# Mutating a minibinder against DNA topoisomerase IV

The target was DNA topoisomerase IV from Bacteroidota, possibly a single domain of it.

Target sequence: MRFFYLLLLLTLLSCYSTTRNCKDFKTGEFYSEVIIGDVLYKSTFSRSKNLQVEIYNKKTDSSQLRWINDCEVVFKTINPKNMAEQKDIHLKILTTTDSSYTYEYSYVGEIKKQKGIAYRVK

Starting binder: QEVVYEIYQRRQQRQQRRQERMRAVEIFARINPGGPSILEQAERELEQEEEEDELEDLRMLLAA

Modelled complex:
């Protein structure tokens, strides 16, 4: 009986040590990078709970964020300008630290995922 | 000729990989907005790779 309780304690400690703190990354300012085709791509952005705004080429694009759970979010472009922007994007946070997270992303419904990492700036 | 067939197959494989890569960058630019420089960087790199690959294909043909 004592070995059974020791095994249970070991299991509880293991579960406790694998927690993700995805809620900490729902808002804030971030720096992200991804390697695609051996090329490093970098970006900085700010995120609010239900909205992410892009500004490039003097145009404003907005995405509504719909969190499915604490770690998964769907990006939907507001007023899509072409066929590609009509596709929603699924992002899943995979691991977290106090100041960073790794993630995967793809268009919704696609199996092949790309992976990246983001760091909190402020 | 074997060289021409090999070049044709290599071009198709390179084109497929480039399309997949550009698609991944386009999604990255939507979820991590850094402005137009991300897409411009990717377009320039793909264009340069295409030019280099075309020159390599030509060198292979001239050497055959």
């Amino acid at each position: 009986m004592r070995f059974f309780y020791l095994l249970l304690l070991l299991t509880l400690l293991s579960c406790y040590s694998t927690t993700r703190n995805c809620k900490d990354f729902k808002t804030g300012e971030f720096y992200s990078e991804v390697i695609i085709g051996d090329v490093l791509y970098k970006s900085t952005f700010s995120r609010s709970k239900n909205l992410q705004v892009e500004i490039y080429n003097k145009k404003t694009d907005s995405s509504q964020l719909r969190w499915i759970n604490d770690c998964e979010v769907v990006f939907k472009t507001i007023n899509p300008k072409n066929m590609a922007e009509q596709k929603d994007i699924h992002l899943k946070i995979l691991t977290t630290t106090d100041s960073s997270y790794t993630y995967e992303y793809s268009y919704v419904g696609e199996i092949k995922k790309q992976k990246g990492i983001a760091y909190r700036v402020k | 000729q074997e060289v021409v067939y090999e070049i044709y197959q290599r071009r198709q494989q390179r084109q497929q990989r480039r399309q997949e890569r550009m698609r991944a960058v386009e999604i990255f630019a939507r979820i991590n907005p850094g402005g137009p420089s991300i897409l411009e960087q990717a377009e320039r790199e793909l264009e340069q790779e295409e030019e280099e690959d075309e020159l390599e294909d030509l060198r292979m043909l001239l050497a055959a």

All structures and changes in binding described here came from computation, and none was measured.

## Pro33Asn, Gly34Tyr and Ala42Ile

When introduced into the starting binder, our first parent, Pro33Asn, Gly34Tyr and Ala42Ile impaired predicted binding. The binder's loop had hydrogen-bonded to target Ser43 through the backbones of Pro33 and Gly34, while Ala42, on the second helix, lay against target Tyr41. The candidate could not be placed reliably, so crowding by the larger side chains was only a possibility.

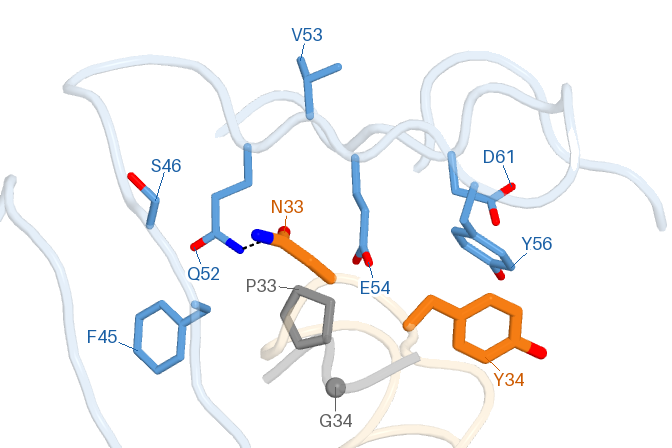
Pro33Asn and Gly34Tyr, with old side chains gray, new ones orange and target residues, including Phe45, Glu54 and Tyr56, blue. Each close-up shows one of several predicted models, with close polar atoms joined by dashes; the text counts only contacts that most of the models share.

## Asn32Gln and Gln41Met

Next came Asn32Gln with Gln41Met, which left predicted binding about the same. In the loop, Gln32 gave up hydrogen bonds to target Ser32, Ser43 and Tyr103 but rested against Ser43 and Phe45. On the second helix, Met41 touched target Tyr41 as glutamine had. Those loop hydrogen bonds seemed dispensable, but with no gain the parent stayed.

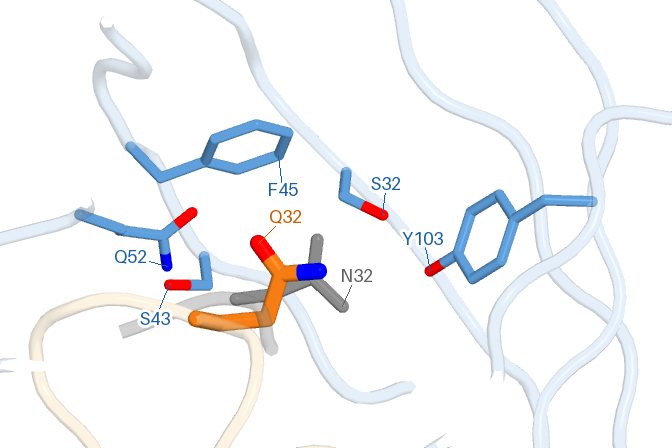
Asn32Gln beside target Ser32, Ser43, Phe45 and Tyr103.

## Val25Lys, Arg30Phe and Ala42Gly

Per the model, binding after Val25Lys, Arg30Phe and Ala42Gly moved downward. On the first helix, Val25 had touched target Ile36 and Tyr41, and Arg30 had hydrogen-bonded to target Thr77 and the backbones of Ala84 and Lys87. A phenyl ring cannot make those bonds, but without a trustworthy complex the loss could not be traced to one mutation.

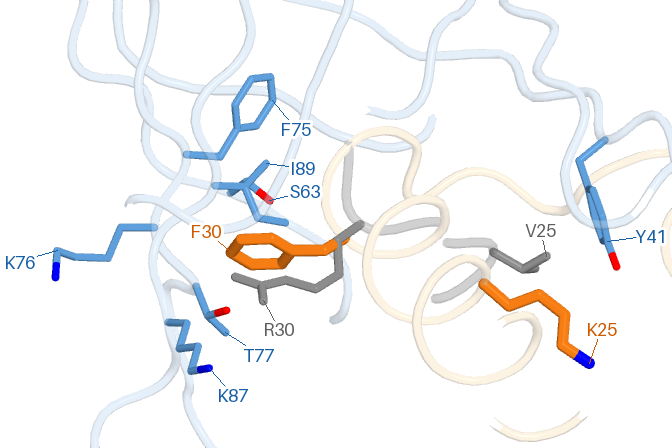
Arg30Phe and Val25Lys with target Tyr41, Thr77, Lys87 and Ile89.

## Arg21Tyr, Gln41Asp and Ala42Val

The computed verdict on Arg21Tyr, Gln41Asp and Ala42Val was a loss. Arg21, on the first helix, had lain across target Ile36 and Gly37, while binder Gln41 and Ala42 both met target Tyr41. Aspartate and valine are relatively poor helix formers and may have unsettled the second helix, though the candidate's position was too uncertain to tell.

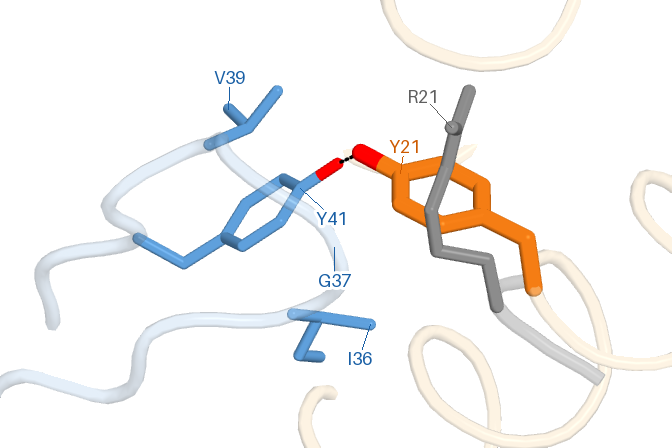
Arg21Tyr near target Ile36, Gly37, Val39 and Tyr41.

## Glu20Asp and Asn32Leu

The binder carrying Glu20Asp and Asn32Leu underperformed the parent in predicted binding. Glu20, on the first helix, had formed a salt bridge with target Lys112, which a shorter aspartate might struggle to reach. Leucine also removed the loop's polar amide. No dependable arrangement emerged to support either explanation.

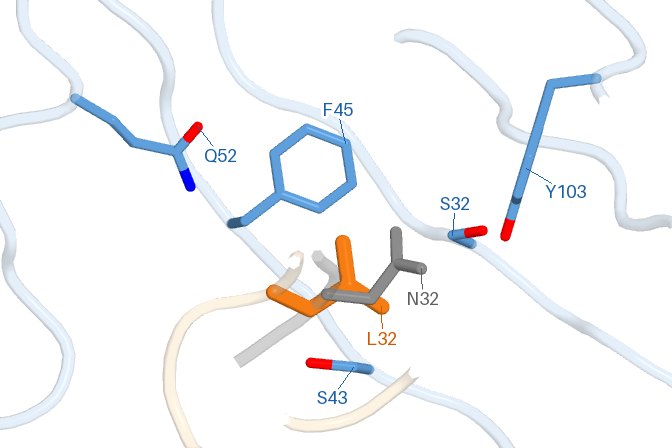
Asn32Leu among target Ser32, Ser43, Phe45 and Tyr103.

## Pro33Val and Glu45Trp

For the candidate with Pro33Val and Glu45Trp, predicted affinity held steady. Val33 kept proline's contacts and added a backbone-to-backbone hydrogen bond with target Thr44, while neighboring Asn32 lost its bonds to target Ser32 and Ser43. On the second helix, Trp45 still touched target Val39 but lacked glutamate's hydrogen bond to Tyr41. Gains and losses may have cancelled, and neither mutation was kept.

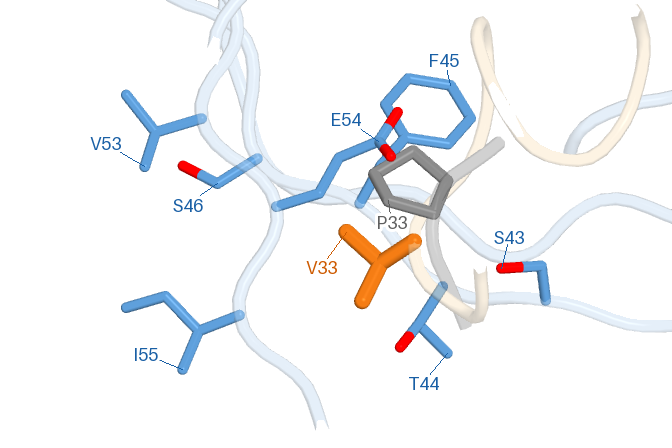
Pro33Val alongside target Ser43, Thr44, Phe45 and Glu54.

## Arg23Gln and Ile31Phe

Introducing Arg23Gln and Ile31Phe into the first helix had no appreciable effect on modelled binding. Gln23 stayed against target Tyr107 and traded the salt bridge with Glu110 for a hydrogen bond. Phe31 occupied isoleucine's hydrophobic patch, formed by target Phe75, Ile89 and Tyr105, and extended to Leu91 and Tyr103. The patch apparently had room for a ring, but the parent was retained.

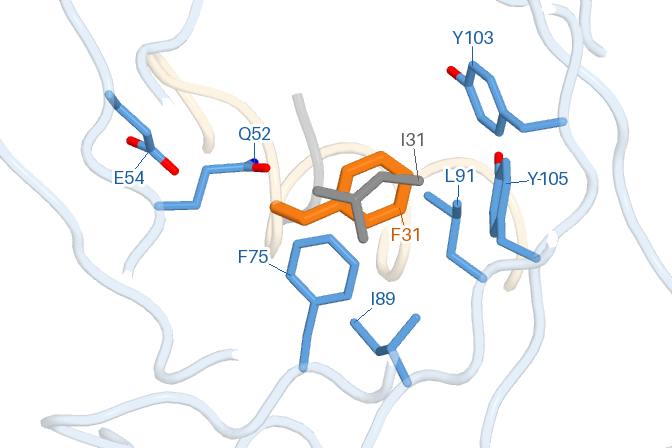
Ile31Phe with target Phe75, Ile89, Leu91, Tyr103 and Tyr105.

## Ile31Thr and Asn32Gln

Then there was Ile31Thr with Asn32Gln, which hurt predicted binding. The model found no convincing fit. Because Asn32Gln had been tolerated earlier, suspicion fell on threonine, which is smaller and more polar than isoleucine and would probably cover target Phe75, Ile89 and Tyr105 poorly.

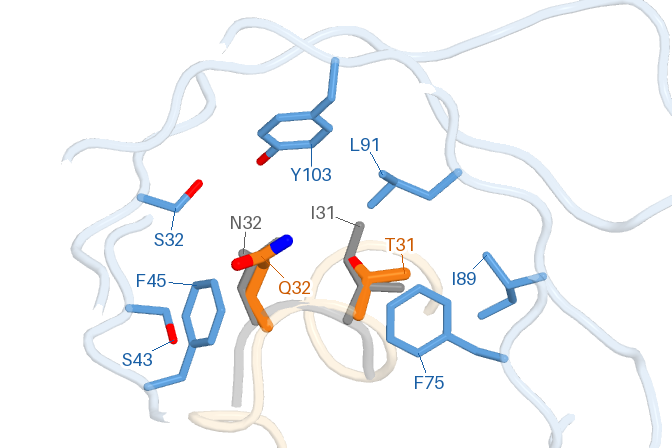
Asn32Gln and Ile31Thr near target Ser43, Phe45, Phe75 and Ile89.

## Gly34Lys and Ile38Thr

Relative to the parent, computed binding fell after Gly34Lys and Ile38Thr. The Gly34 backbone had bonded to target Ser43, whereas Ile38, on the second helix, only grazed target Tyr41, Lys42 and Ser43. The loop may have needed glycine's conformational freedom, but the candidate's contacts could not be established.

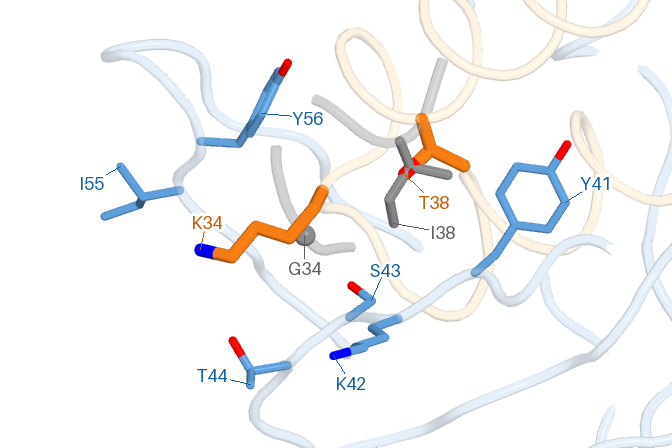
Gly34Lys and Ile38Thr with target Tyr41, Lys42, Ser43 and Tyr56.

## Phe28Pro and Ile31Leu

For Phe28Pro with Ile31Leu, the prediction came back as a loss. Binder Phe28 had spread across target Glu33, Val34, Tyr41, Lys42 and Ser43. Proline removed that ring and tends to break helices, making it a likelier cause than the conservative leucine in the hydrophobic patch. The binding mode was unresolved, however.

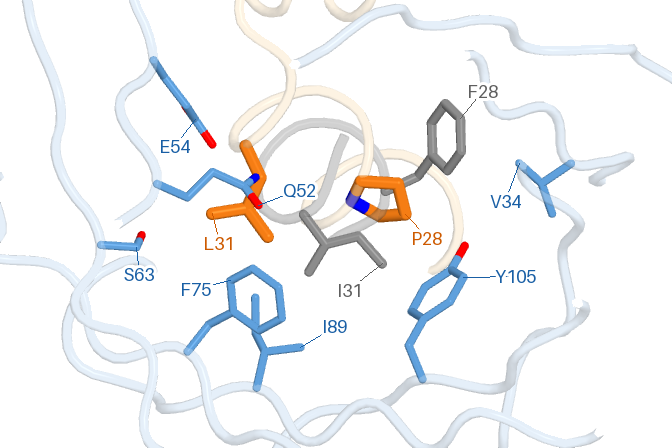
Ile31Leu and Phe28Pro, overlaid on the parent's pose, with target Val34, Phe75, Ile89 and Tyr105.

## Ile31Trp and Pro36Val

With Ile31Trp and Pro36Val, the binder was predicted to bind less well than the parent. Tryptophan may have been too bulky for the patch that had accepted phenylalanine. Valine also replaced the proline that met target Tyr56 at the start of the second helix, and there was no reliable complex to separate these effects.

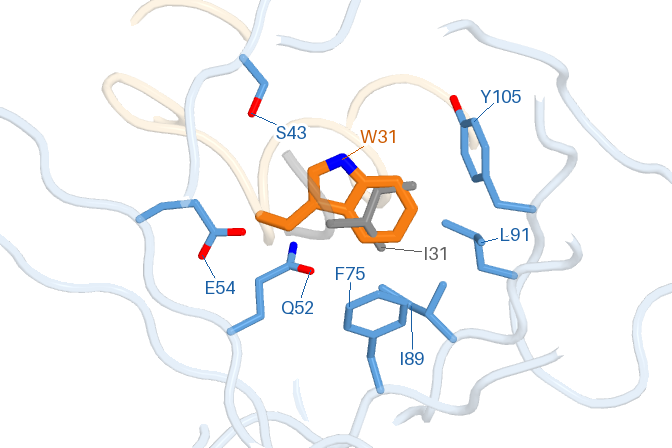
Ile31Trp amid target Phe75, Ile89, Leu91 and Tyr105.

## Arg23Glu and Pro36Glu

For the candidate with Arg23Glu and Pro36Glu, predicted affinity improved, and it became the parent. The contacts did not explain why. Glu23 still leaned on target Tyr107 but faced the like charge of Glu110 where there had been a salt bridge. Glu36 had no lasting contact with the target, and binder Asn32 lost its hydrogen bonds to target Ser32 and Tyr103.

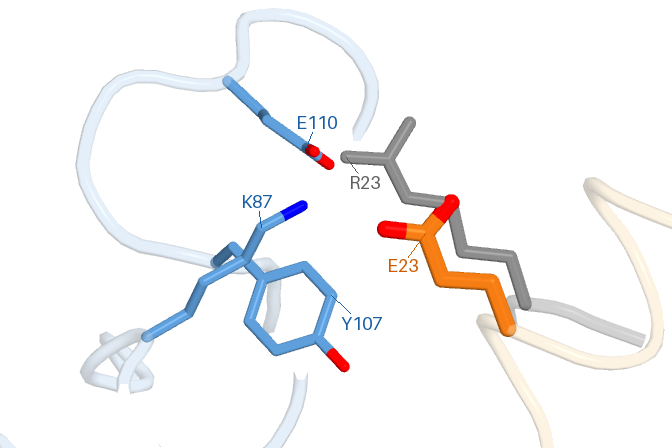
Arg23Glu beside target Lys87, Tyr107 and Glu110.

## Glu23Arg and Gln41Arg

Placed in the new parent, Glu23Arg and Gln41Arg weakened predicted binding. Arg23 recovered the salt bridge with target Glu110 but came close to positively charged Lys87. Binder Gln41 had bonded to the backbone of target Leu40 and rested on Tyr41, whereas Arg41 hardly reached the surface. Either the repulsion or those lost contacts could have been responsible.

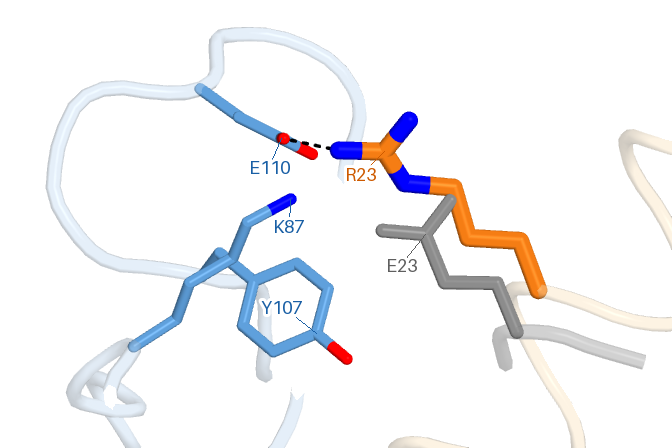
Glu23Arg with target Lys87, Tyr107 and Glu110.

## Phe28Lys and Arg30Lys

The next pair, Phe28Lys and Arg30Lys, hurt predicted binding badly. The candidate had no well-defined position on the target. Lysine was probably a poor substitute at both sites, lacking the flat ring that had covered target Val34 and Tyr41 and the branched guanidinium group suited to bridging target Thr77 and nearby backbone.

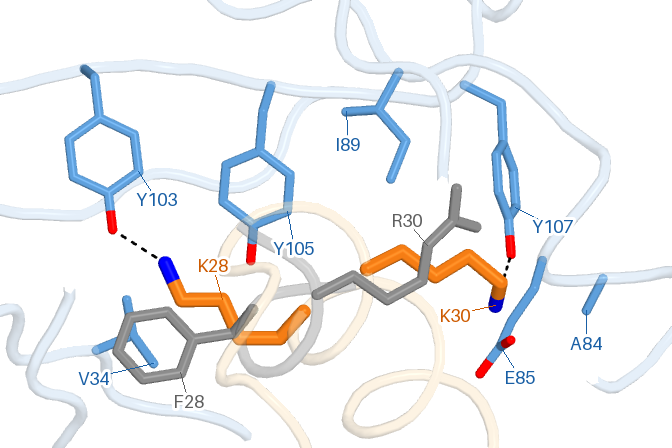
Arg30Lys and Phe28Lys near target Val34, Ala84, Glu85 and Tyr105.

## Glu23Pro and Ile27Ala

According to the model, binding moved neither up nor down after Glu23Pro and Ile27Ala. Pro23 removed the like-charge pairing with target Glu110 and made a backbone hydrogen bond to Tyr107. A helical turn away, Ala27 lost target Ser106 but still touched Ile89, Tyr105 and Tyr107. Binder Arg21 also gained a bond to the backbone of target Gly37. These gains may have offset the smaller side chain, and the parent stood.

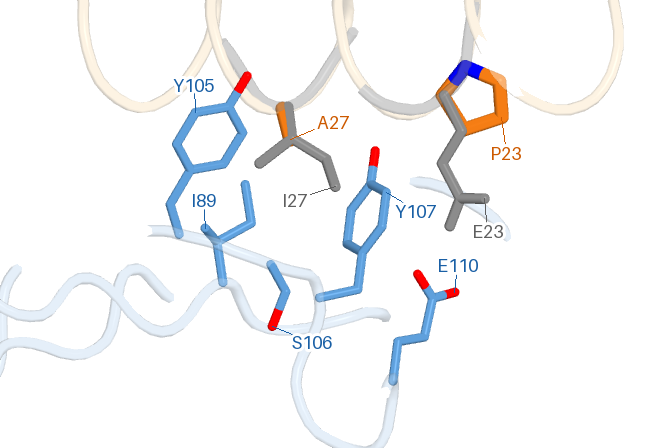
Ile27Ala and Glu23Pro with target Ile89, Tyr105, Tyr107 and Glu110.

## Val25Met and Arg30Asn

The verdict on Val25Met with Arg30Asn was a large predicted loss. Asparagine was probably too short to reproduce arginine's bonds to target Thr77, Ala84 and Lys87, and methionine may have fitted poorly against target Ile36 and Tyr41. Neither idea could be checked, since the docking was uncertain.

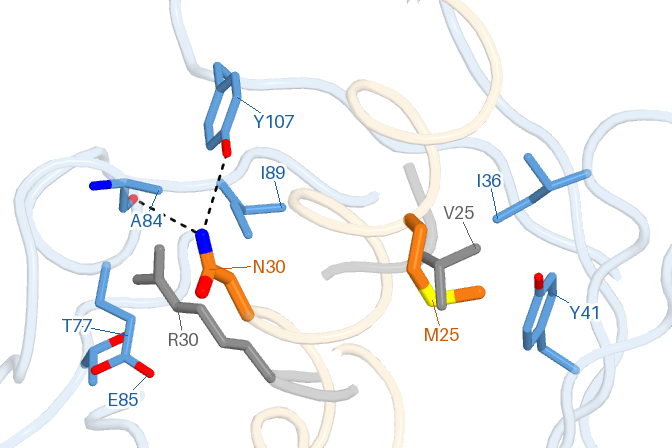
Arg30Asn and Val25Met near target Ile36, Tyr41, Thr77 and Ala84.

## Ile31Met and Pro33Arg

The binder bearing Ile31Met and Pro33Arg far outperformed the parent in predicted binding, and both mutations were carried forward. Flexible Met31 kept the contacts with target Phe75, Ile89 and Tyr105, reached Leu91 and bonded through its backbone to Gln52.

In the parent, Pro33 had only touched target Phe45. Arg33 kept that contact and formed salt bridges with target Glu29 and Glu54, along with hydrogen bonds involving Ser43, Thr44 and Glu54. Fuller hydrophobic packing and complementary charge both plausibly helped, though neither mutation was tested alone.

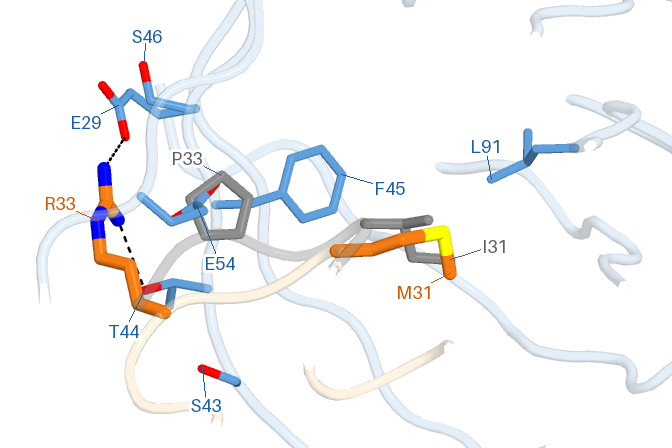
Ile31Met and Pro33Arg with target Glu29, Thr44, Phe45, Glu54 and Leu91.

## Val25Thr and Arg30Asn

For the candidate with Val25Thr and Arg30Asn, computed affinity declined sharply. Thr25 kept target Tyr41 but lost Ile36. Asn30 retained contact with target Ala84 and Glu85 and bonded to Tyr107, yet lost the hydrogen bonds to Thr77, Glu85 and Lys87 and the packing against Ile89. Binder Glu23 and Ala24 also lost contacts while Glu26 gained some, suggesting that the first helix had shifted.

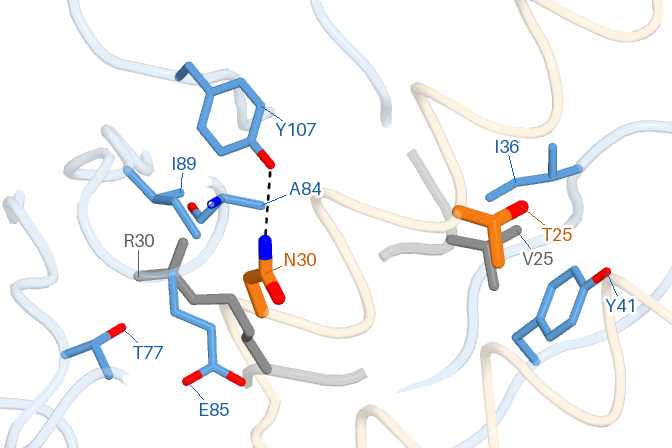
Arg30Asn and Val25Thr beside target Ile36, Tyr41, Thr77, Ala84 and Tyr107.

## Asn32Gly, Glu49Gln and Glu50Arg

Once introduced, Asn32Gly, Glu49Gln and Glu50Arg improved predicted binding, and all were kept. Asn32 had rested on target Ser43; Gly32 merely brushed it, and binder Phe28 regained contact there. On the second helix, Gln49 bonded to the backbone of target Gly37, where glutamate had made no stable contact. Position 50 engaged the target neither before nor after. A roomier loop, the new bond or reduced negative charge could each have contributed.

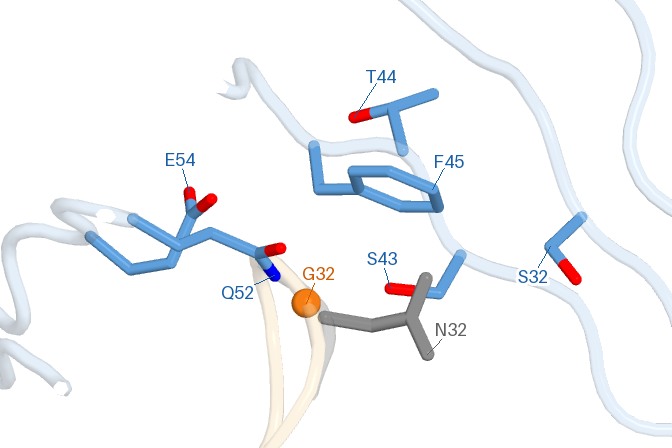
Asn32Gly near target Ser43, Thr44, Phe45, Gln52 and Glu54.

## The final design and what the target favored

That last candidate was the best overall, with far better predicted binding than the start and a confidently modelled interface. It carried Arg23Glu, Ile31Met, Asn32Gly, Pro33Arg, Pro36Glu, Glu49Gln and Glu50Arg.

Final binder: QEVVYEIYQRRQQRQQRRQERMEAVEIFARMGRGGESILEQAERELEQQREEDELEDLRMLLAA

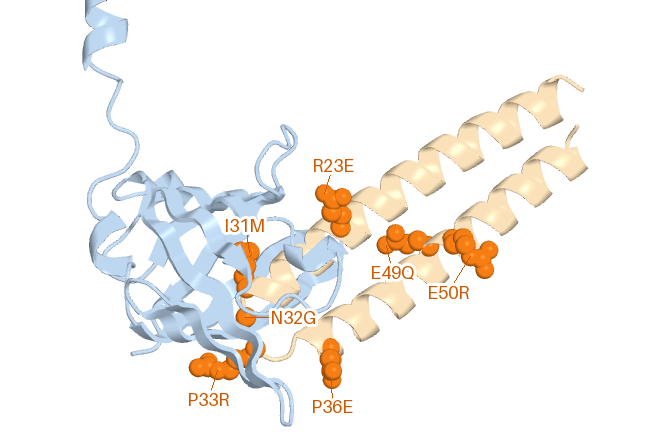
The final complex, with the target pale blue, the binder pale orange and side chains that differ from the start as orange spheres.

Because mutations always came in groups, preferences at single positions remained inferences. On the binder's first helix, the predictions favored a hydrophobic face of Ala24, Val25, Ile27 and aromatic Phe28, with methionine at 31 reaching into the target's patch around Phe75 and Leu91. Isoleucine and phenylalanine also fitted at 31, and alanine was tolerated at 27. Long, hydrogen-bonding Arg30 anchored this face to target Thr77 and nearby backbone, while Glu20 paired with target Lys112.

In the loop, the predictions favored arginine at 33, facing target Glu29 and Glu54, with a glycine on either side. The second helix met target Tyr41 through Gln41 and small Ala42, and reached target backbone through the amides of Gln41 and Gln49. A salt bridge from position 23 appeared unnecessary.

The changes to avoid, each seen only in candidates predicted to bind worse, were replacing binder Val25, Phe28, Arg30, Gly34 or Ala42, and putting either small, polar threonine or bulky tryptophan at 31.